# Designing a minibinder against A-type ATP synthase subunit F

The target is A-type ATP synthase subunit F from *Methanococcoides burtonii*.

Target sequence: MELAVVGSSEFVTGFRLAGIKKIYEAKSDELESVVTKVLKDSDVGIFVIHEDDFNKLPEILRDTLSESVDPTVVTLGGTGESSNLREKIKQSVGVDLWK

Starting binder sequence: SLHRLAVIQFIEVLVQLAEKADRVSARRARINLDTVKRFKGIFESFRKYFKKNGMKDDEKLVEIALKVADIVEKKLEEVIKNN

Predicted structure:
Amino acid sequence: MELAVVGSSEFVTGFRLAGIKKIYEAKSDELESVVTKVLKDSDVGIFVIHEDDFNKLPEILRDTLSESVDPTVVTLGGTGESSNLREKIKQSVGVDLWK
Amino acid sequence: SLHRLAVIQFIEVLVQLAEKADRVSARRARINLDTVKRFKGIFESFRKYFKKNGMKDDEKLVEIALKVADIVEKKLEEVIKNN
Repeated sequence: MELAVVGSSEFVTGFRLAGIKKIYEAKSDELESVVTKVLKDSDVGIFVIHEDDFNKLPEILRDTLSESVDPTVVTLGGTGESSNLREKIKQSVGVDLWK
Repeated sequence: SLHRLAVIQFIEVLVQLAEKADRVSARRARINLDTVKRFKGIFESFRKYFKKNGMKDDEKLVEIALKVADIVEKKLEEVIKNN
């Protein structure tokens, strides 16, 4: 099962550097088509999309992604350093790893 | 650096997999676990890159990323064993 990433050039570049193979660089007018294509790809187990791009999708697709278990959909809120990464980790894993 | 930005993005994926861990079937948990293991390999590669280039702050960040991955791995393993 593969990880697929959809987004702008800036969003996908780090995933591409890391060797992620299913990279879908998409402009706003391509998003609906690309998202539909990824959802039909049975090899995709995890689907990563930026929240700004997610919010541009028609409501039907947003609902589909929000409810999707197969693939697991991950919506990321940035292209750079998170202003609150330490707190996000602490809330999610229950431990402050900077201590 | 692009490596540092990638590490942050991967941590955020891991955070969401942790948040979803107990809401997925054992089958989905195995798929997500495989992805976490792939991320650990990527993080080890980036750690070597940061160490080679004297990037101590980034090396510390990716070490945190590896700890996050270990915790998420354990969460997913628990889901698998409880099904």

Every structure and binding outcome here is computed rather than measured.

## Variant 1: V13I

The starting binder is our first reference. Its Val13, in helix 1, rests against target Val48, Val74 and Leu76. With isoleucine there, predicted affinity increases. Ile13 keeps those partners and adds target Phe15, so the extra methyl group probably fills hydrophobic space. This variant becomes the reference.

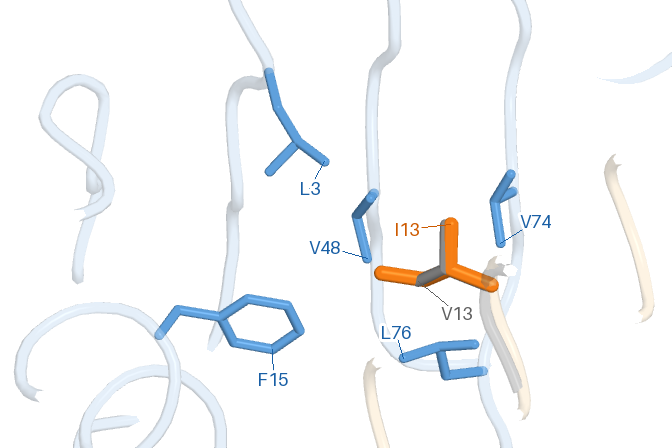
V13I, with the old side chain in gray, the new in orange, and target Leu3, Phe15, Val48, Val74 and Leu76 in blue. Here and below, any dashes link polar atoms that lie close in one sampled model; the text follows the consensus of the predictions, so the two can differ.

## Variant 2: H3I/E12W/R38V

In binder helix 1, His3 touches target Leu17, and Glu12 grazes target Leu76, Gly77 and Lys88. Arg38, in helix 2, forms a salt bridge with target Glu2.

The variant ranks far worse and is dropped. Trp12 engages target Glu81, Leu85 and Lys88, but Ile3 and Val38 find no lasting partner, and binder Gln9 loses its hydrogen bond to the backbone of target Phe11. These losses plausibly outweigh the gains, though no swap is isolated.

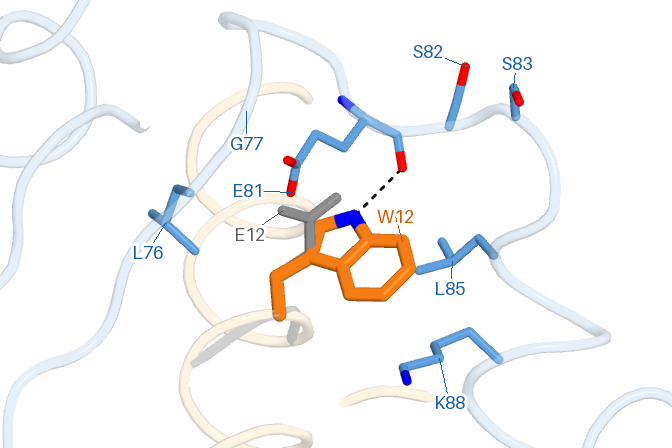
E12W beside target Leu76, Glu81, Leu85 and Lys88.

## Variant 3: F46M

Binder Phe46, in helix 2, lies against target Leu17 and Ala18. The swap makes the modelled interaction much weaker, so Phe46 stays. Methionine only brushes Ala18, and binder His3 also loses Leu17. A flexible chain apparently cannot cover this target helix as the broad ring does.

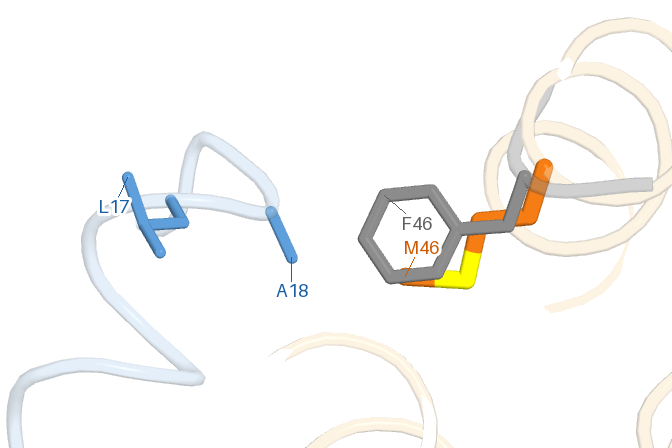
F46M beside target Leu17 and Ala18.

## Variant 4: L2N/Q16N

In binder helix 1, Leu2 touches target Thr13, while Gln16 meets target Val74 and hydrogen-bonds to the Thr75 backbone. Predicted affinity is about unchanged, and the reference stands. The asparagines keep the Thr13 and Val74 contacts, but the shorter Asn16 loses the hydrogen bond, which therefore seems dispensable.

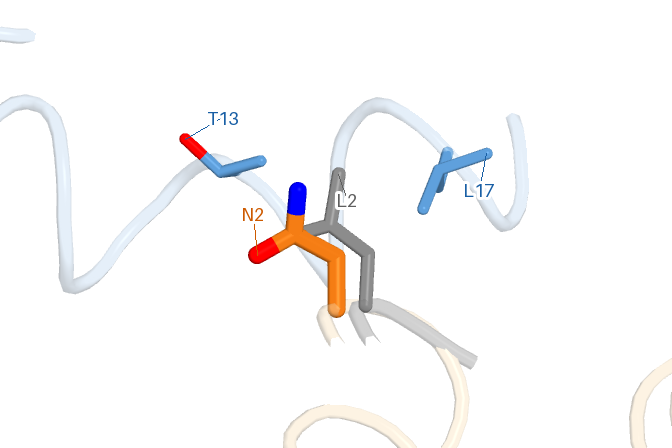
L2N near target Thr13 and Leu17.

## Variant 5: V15I/R28Q

Binder Val15, in helix 1, contacts target Ile89 and Ser92. Arg28, in helix 2, forms a salt bridge with target Asp70 and hydrogen bonds with Gly45, Val69 and Thr72.

The pair ranks better and is carried forward. Ile15 additionally reaches target Lys88. Gln28 gives up the salt bridge but still bonds to Gly45 and Thr72, and binder Val24, Ile31 and Asn32 gain contacts nearby. Closer packing may explain the gain, but neither swap can be credited alone.

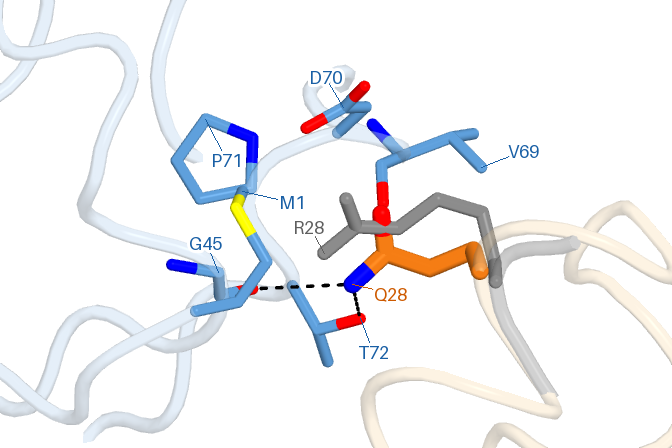
R28Q among target Gly45, Val69, Asp70 and Thr72.

## Variant 6: L2N/N32L/V68F

Binder Leu2 touches target Thr13 and Leu17. Asn32, in helix 2, meets target Ile46 and hydrogen-bonds to Thr72, while Val68, in helix 3, touches target Ile89.

Predicted affinity decreases sharply, and the swaps are discarded. Phe68 adds target Ser92, Val93 and Leu97, but Asn2 loses Leu17, and the Leu32 side chain cannot hydrogen-bond to Thr72. Removing that polar partner may be costly, although the three effects are entangled.

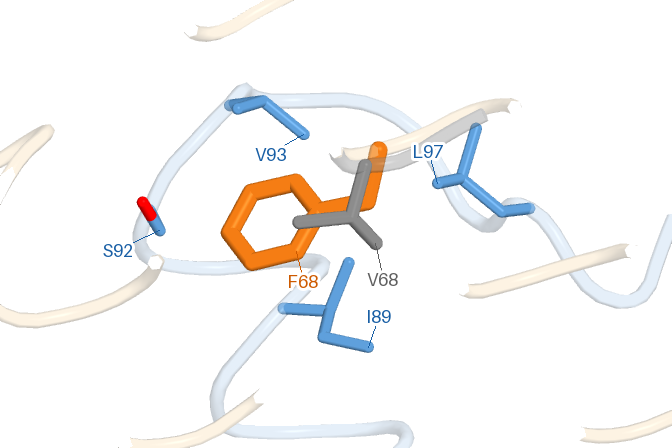
V68F with target Ile89, Ser92, Val93 and Leu97.

## Variant 7: T35F

Binder Thr35, in helix 2, contacts only target Ile46. The variant ranks about the same and is not kept. The ring spreads over target Met1, Glu2, Leu3, Gly45 and Ile46, while binder Ile31 and Asn32 lose contacts there. It may largely replace packing that its neighbours supplied.

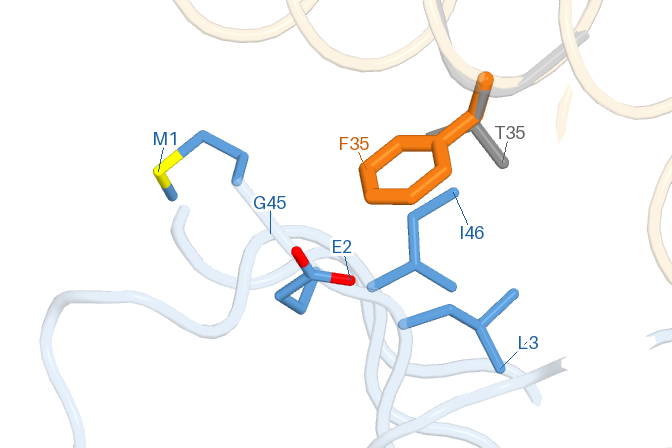
T35F with target Met1, Glu2, Leu3, Gly45 and Ile46.

## Variant 8: V68F

Binder Val68, which touches target Ile89, now changes alone. The modelled interaction holds steady, as does the reference. Phe68 adds target Val93 and Leu97 without evident benefit. Since L2N is also tolerated in variant 4, suspicion for variant 6 falls on N32L or on the combination.

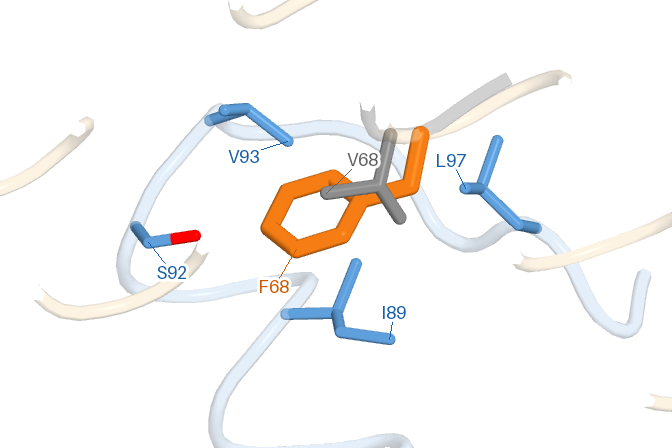
V68F beside target Ile89, Ser92, Val93 and Leu97.

## Variant 9: Q16N/Q28R/T35F

Binder Gln16 contacts target Val74 and Thr75, binder Gln28 hydrogen-bonds to target Gly45 and Thr72, and binder Thr35 touches target Ile46.

The modelled interaction gets stronger, and all three swaps enter the reference. Arg28 restores the salt bridge to target Asp70, Phe35 covers the target's first residues, and Asn16 keeps Val74. Binder Lys20 also gains a hydrogen bond to the backbone of target Val73. Q16N and T35F bring no gain in earlier variants, so the benefit may depend on the combination.

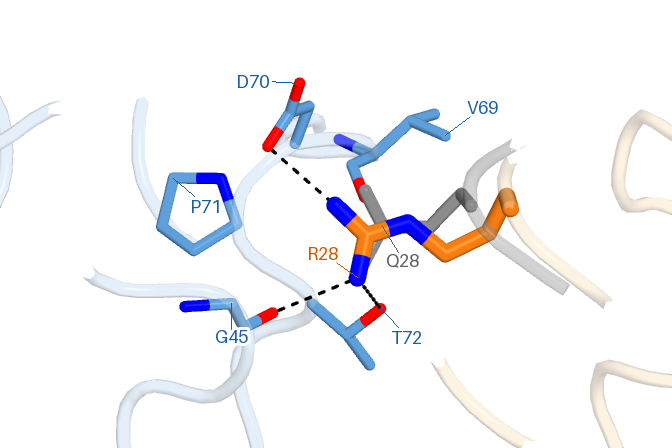
Q28R among target Gly45, Val69, Asp70 and Thr72.

## Variant 10: I8L/F10L/V24T

In binder helix 1, Ile8 skims target Gly80 and Leu85, and Phe10 sits against target Phe15, Ala18 and Ile20. Val24, in a binder loop, has no stable partner.

Predicted affinity hardly moves, so the reference remains. Leu8 meets Gly80, Leu10 keeps only Phe15, and Thr24 stays free. New hydrogen bonds from binder Glu12 to the target backbone at Gly77 and Gly78 may offset the lost packing.

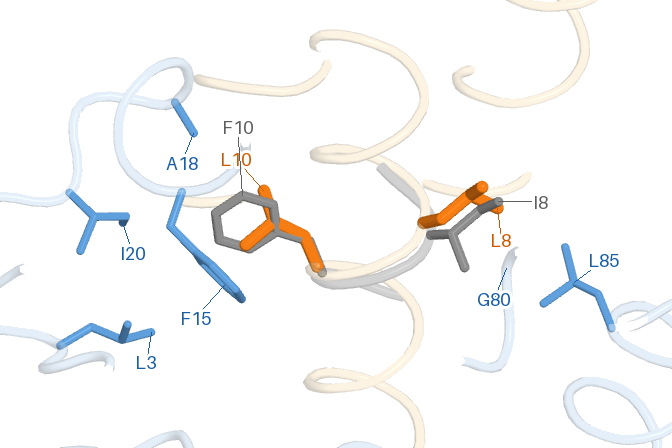
F10L and I8L with target Phe15, Ala18, Ile20, Gly80 and Leu85.

## Variant 11: F35V/I64W

Binder Phe35 covers target Met1 to Leu3, Gly45 and Ile46. Ile64, in helix 3, lies against target Leu97 and Trp98.

This pair ranks far worse and is set aside. Val35 retains only Ile46, while Trp64 adds target Ile89, and binder Gln9, Phe10 and Ile11 lose contacts. Because the small threonine matches phenylalanine in variant 7, the bulky tryptophan is the likelier cause, perhaps by shifting the binder.

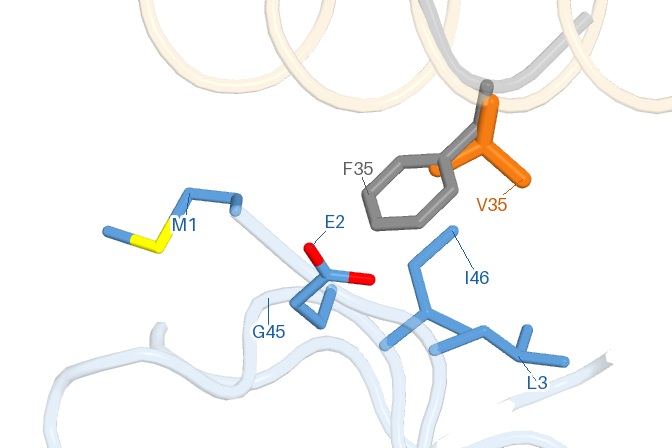
F35V with target Met1, Glu2, Leu3, Gly45 and Ile46.

## Variant 12: L2S/R27Y

Binder Leu2 touches target Thr13, Gly14 and Leu17, and Arg27, in helix 2, pairs with target Asp70. The ranking is essentially level, and neither swap is kept. Ser2 makes only glancing contact and Tyr27 none that lasts. Both positions seem peripheral, perhaps in part because binder Arg28 still pairs with Asp70.

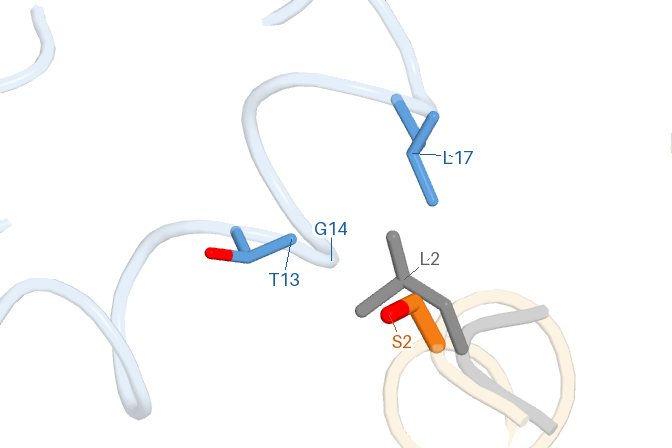
L2S near target Thr13, Gly14 and Leu17.

## Variant 13: I15V/R28Q/F35Q

Binder Ile15 touches target Lys88, Ile89 and Ser92, Arg28 bridges to target Asp70, and Phe35 covers the patch around target Met1 and Ile46.

Predicted affinity stays similar, leaving the reference in place. Val15 loses Lys88 and Gln28 the salt bridge, but Gln35 hydrogen-bonds to the Met1 backbone, and binder Ile31 and Asn32 regain contacts. These exchanges appear to balance.

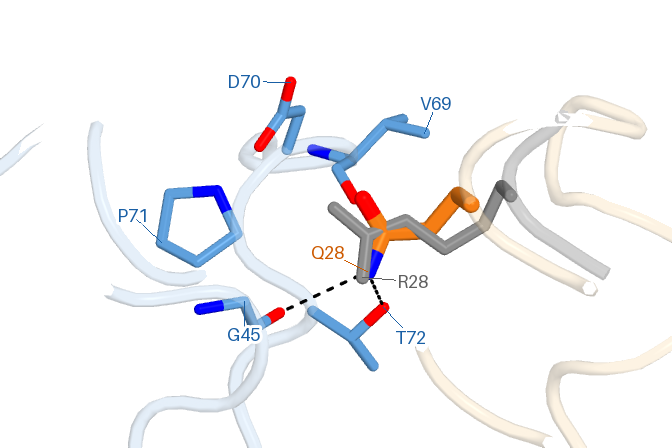
R28Q beside target Gly45, Val69, Asp70 and Thr72.

## Variant 14: L5M/I15V

In binder helix 1, Leu5 touches target Gly80, and Ile15 meets target Lys88, Ile89 and Ser92. The modelled interaction is about as strong as before, and the reference is retained. Met5 shifts to target Thr79, and Val15 again loses Lys88, suggesting that this contact matters little here.

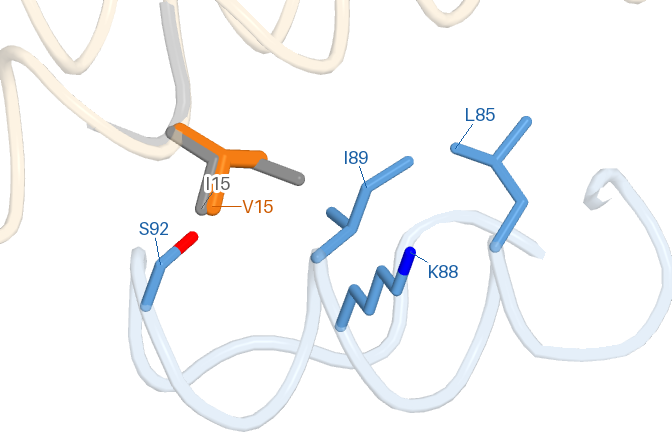
I15V with target Leu85, Lys88, Ile89 and Ser92.

## Variant 15: Q9I/F46G/I64W

Binder Gln9, in helix 1, hydrogen-bonds to the backbone of target Phe11 and touches Phe15 and Leu76. Binder Phe46 covers target Leu17 and Ala18, and binder Ile64 meets target Leu97 and Trp98.

Predicted affinity decreases steeply, and the variant is dropped. Ile9 loses the hydrogen bond and Gly46 all steady contact, although Trp64 adds target Leu85, Arg86 and Ile89. Variant 3 suggests that losing the Phe46 ring could suffice, but the other swaps may contribute.

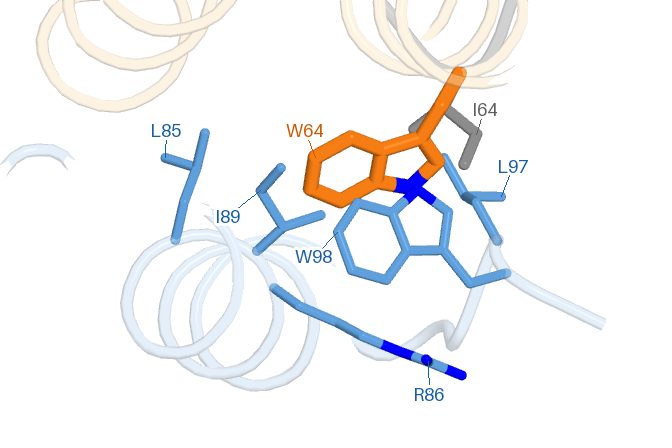
I64W among target Leu85, Arg86, Ile89, Leu97 and Trp98.

## Variant 16: I8L/I13L/K20V

In binder helix 1, Ile8 grazes target Gly80 and Leu85, Ile13 contacts target Phe15, Val48, Val74 and Leu76, and Lys20 bonds to the backbone of target Val73.

The variant ranks alongside the reference and does not replace it. Leu13 trades Phe15 and Leu76 for target Leu3, Val20 loses contact, and Leu8 meets target Gly80 and Glu81. A new salt bridge from binder Arg4 to Glu81 may help compensate.

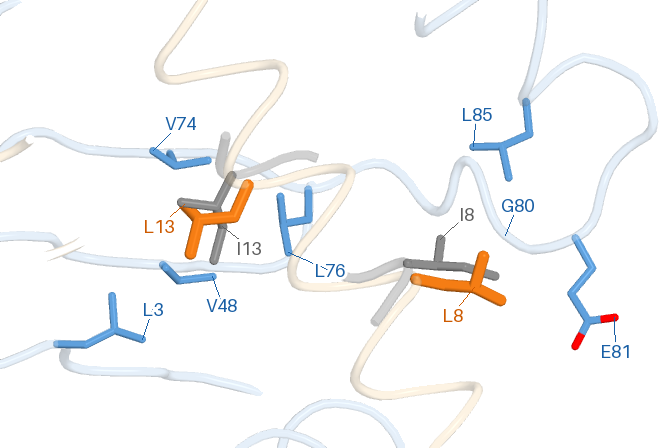
I13L and I8L with target Leu3, Val48, Val74, Leu76, Gly80 and Glu81.

## The final design

Variant 9 is the best overall. It carries V13I/V15I/Q16N/T35F, with position 28 back at arginine. It ranks far better than the start, and its interface is predicted with confidence.

Final binder sequence: SLHRLAVIQFIEILINLAEKADRVSARRARINLDFVKRFKGIFESFRKYFKKNGMKDDEKLVEIALKVADIVEKKLEEVIKNN

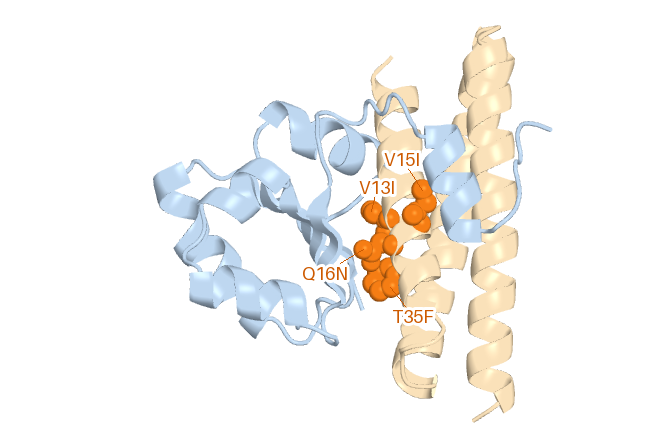
The final complex, with the target in pale blue, the binder in pale orange and the side chains that differ from the start as orange spheres.

## What this target wants from a binder

The predictions favor hydrophobic side chains fitted to the target's nonpolar surface. The clearest evidence comes from single swaps: isoleucine outranks valine at binder position 13, between target Phe15, Val48, Val74 and Leu76, and phenylalanine far outranks methionine at position 46, over target Leu17 and Ala18.

Around these, the best model has binder Ile15 against target Ile89, Asn16 on target Val74, Arg28 paired with target Asp70, and Phe35 over the target's N-terminus. Valine at 15 and glutamine at 28 and 35 do comparably together, and binder positions 2, 5, 8 and 27 appear tolerant.

The predictions argue against removing binder Phe46. Less certainly, since these swaps come in groups, they disfavor tryptophan at 12 or 64 and nonpolar replacements for binder Gln9, Asn32 and Arg38, whose polar side chains can pair with the target. Extra bulk can add contacts without raising predicted affinity, as V68F shows.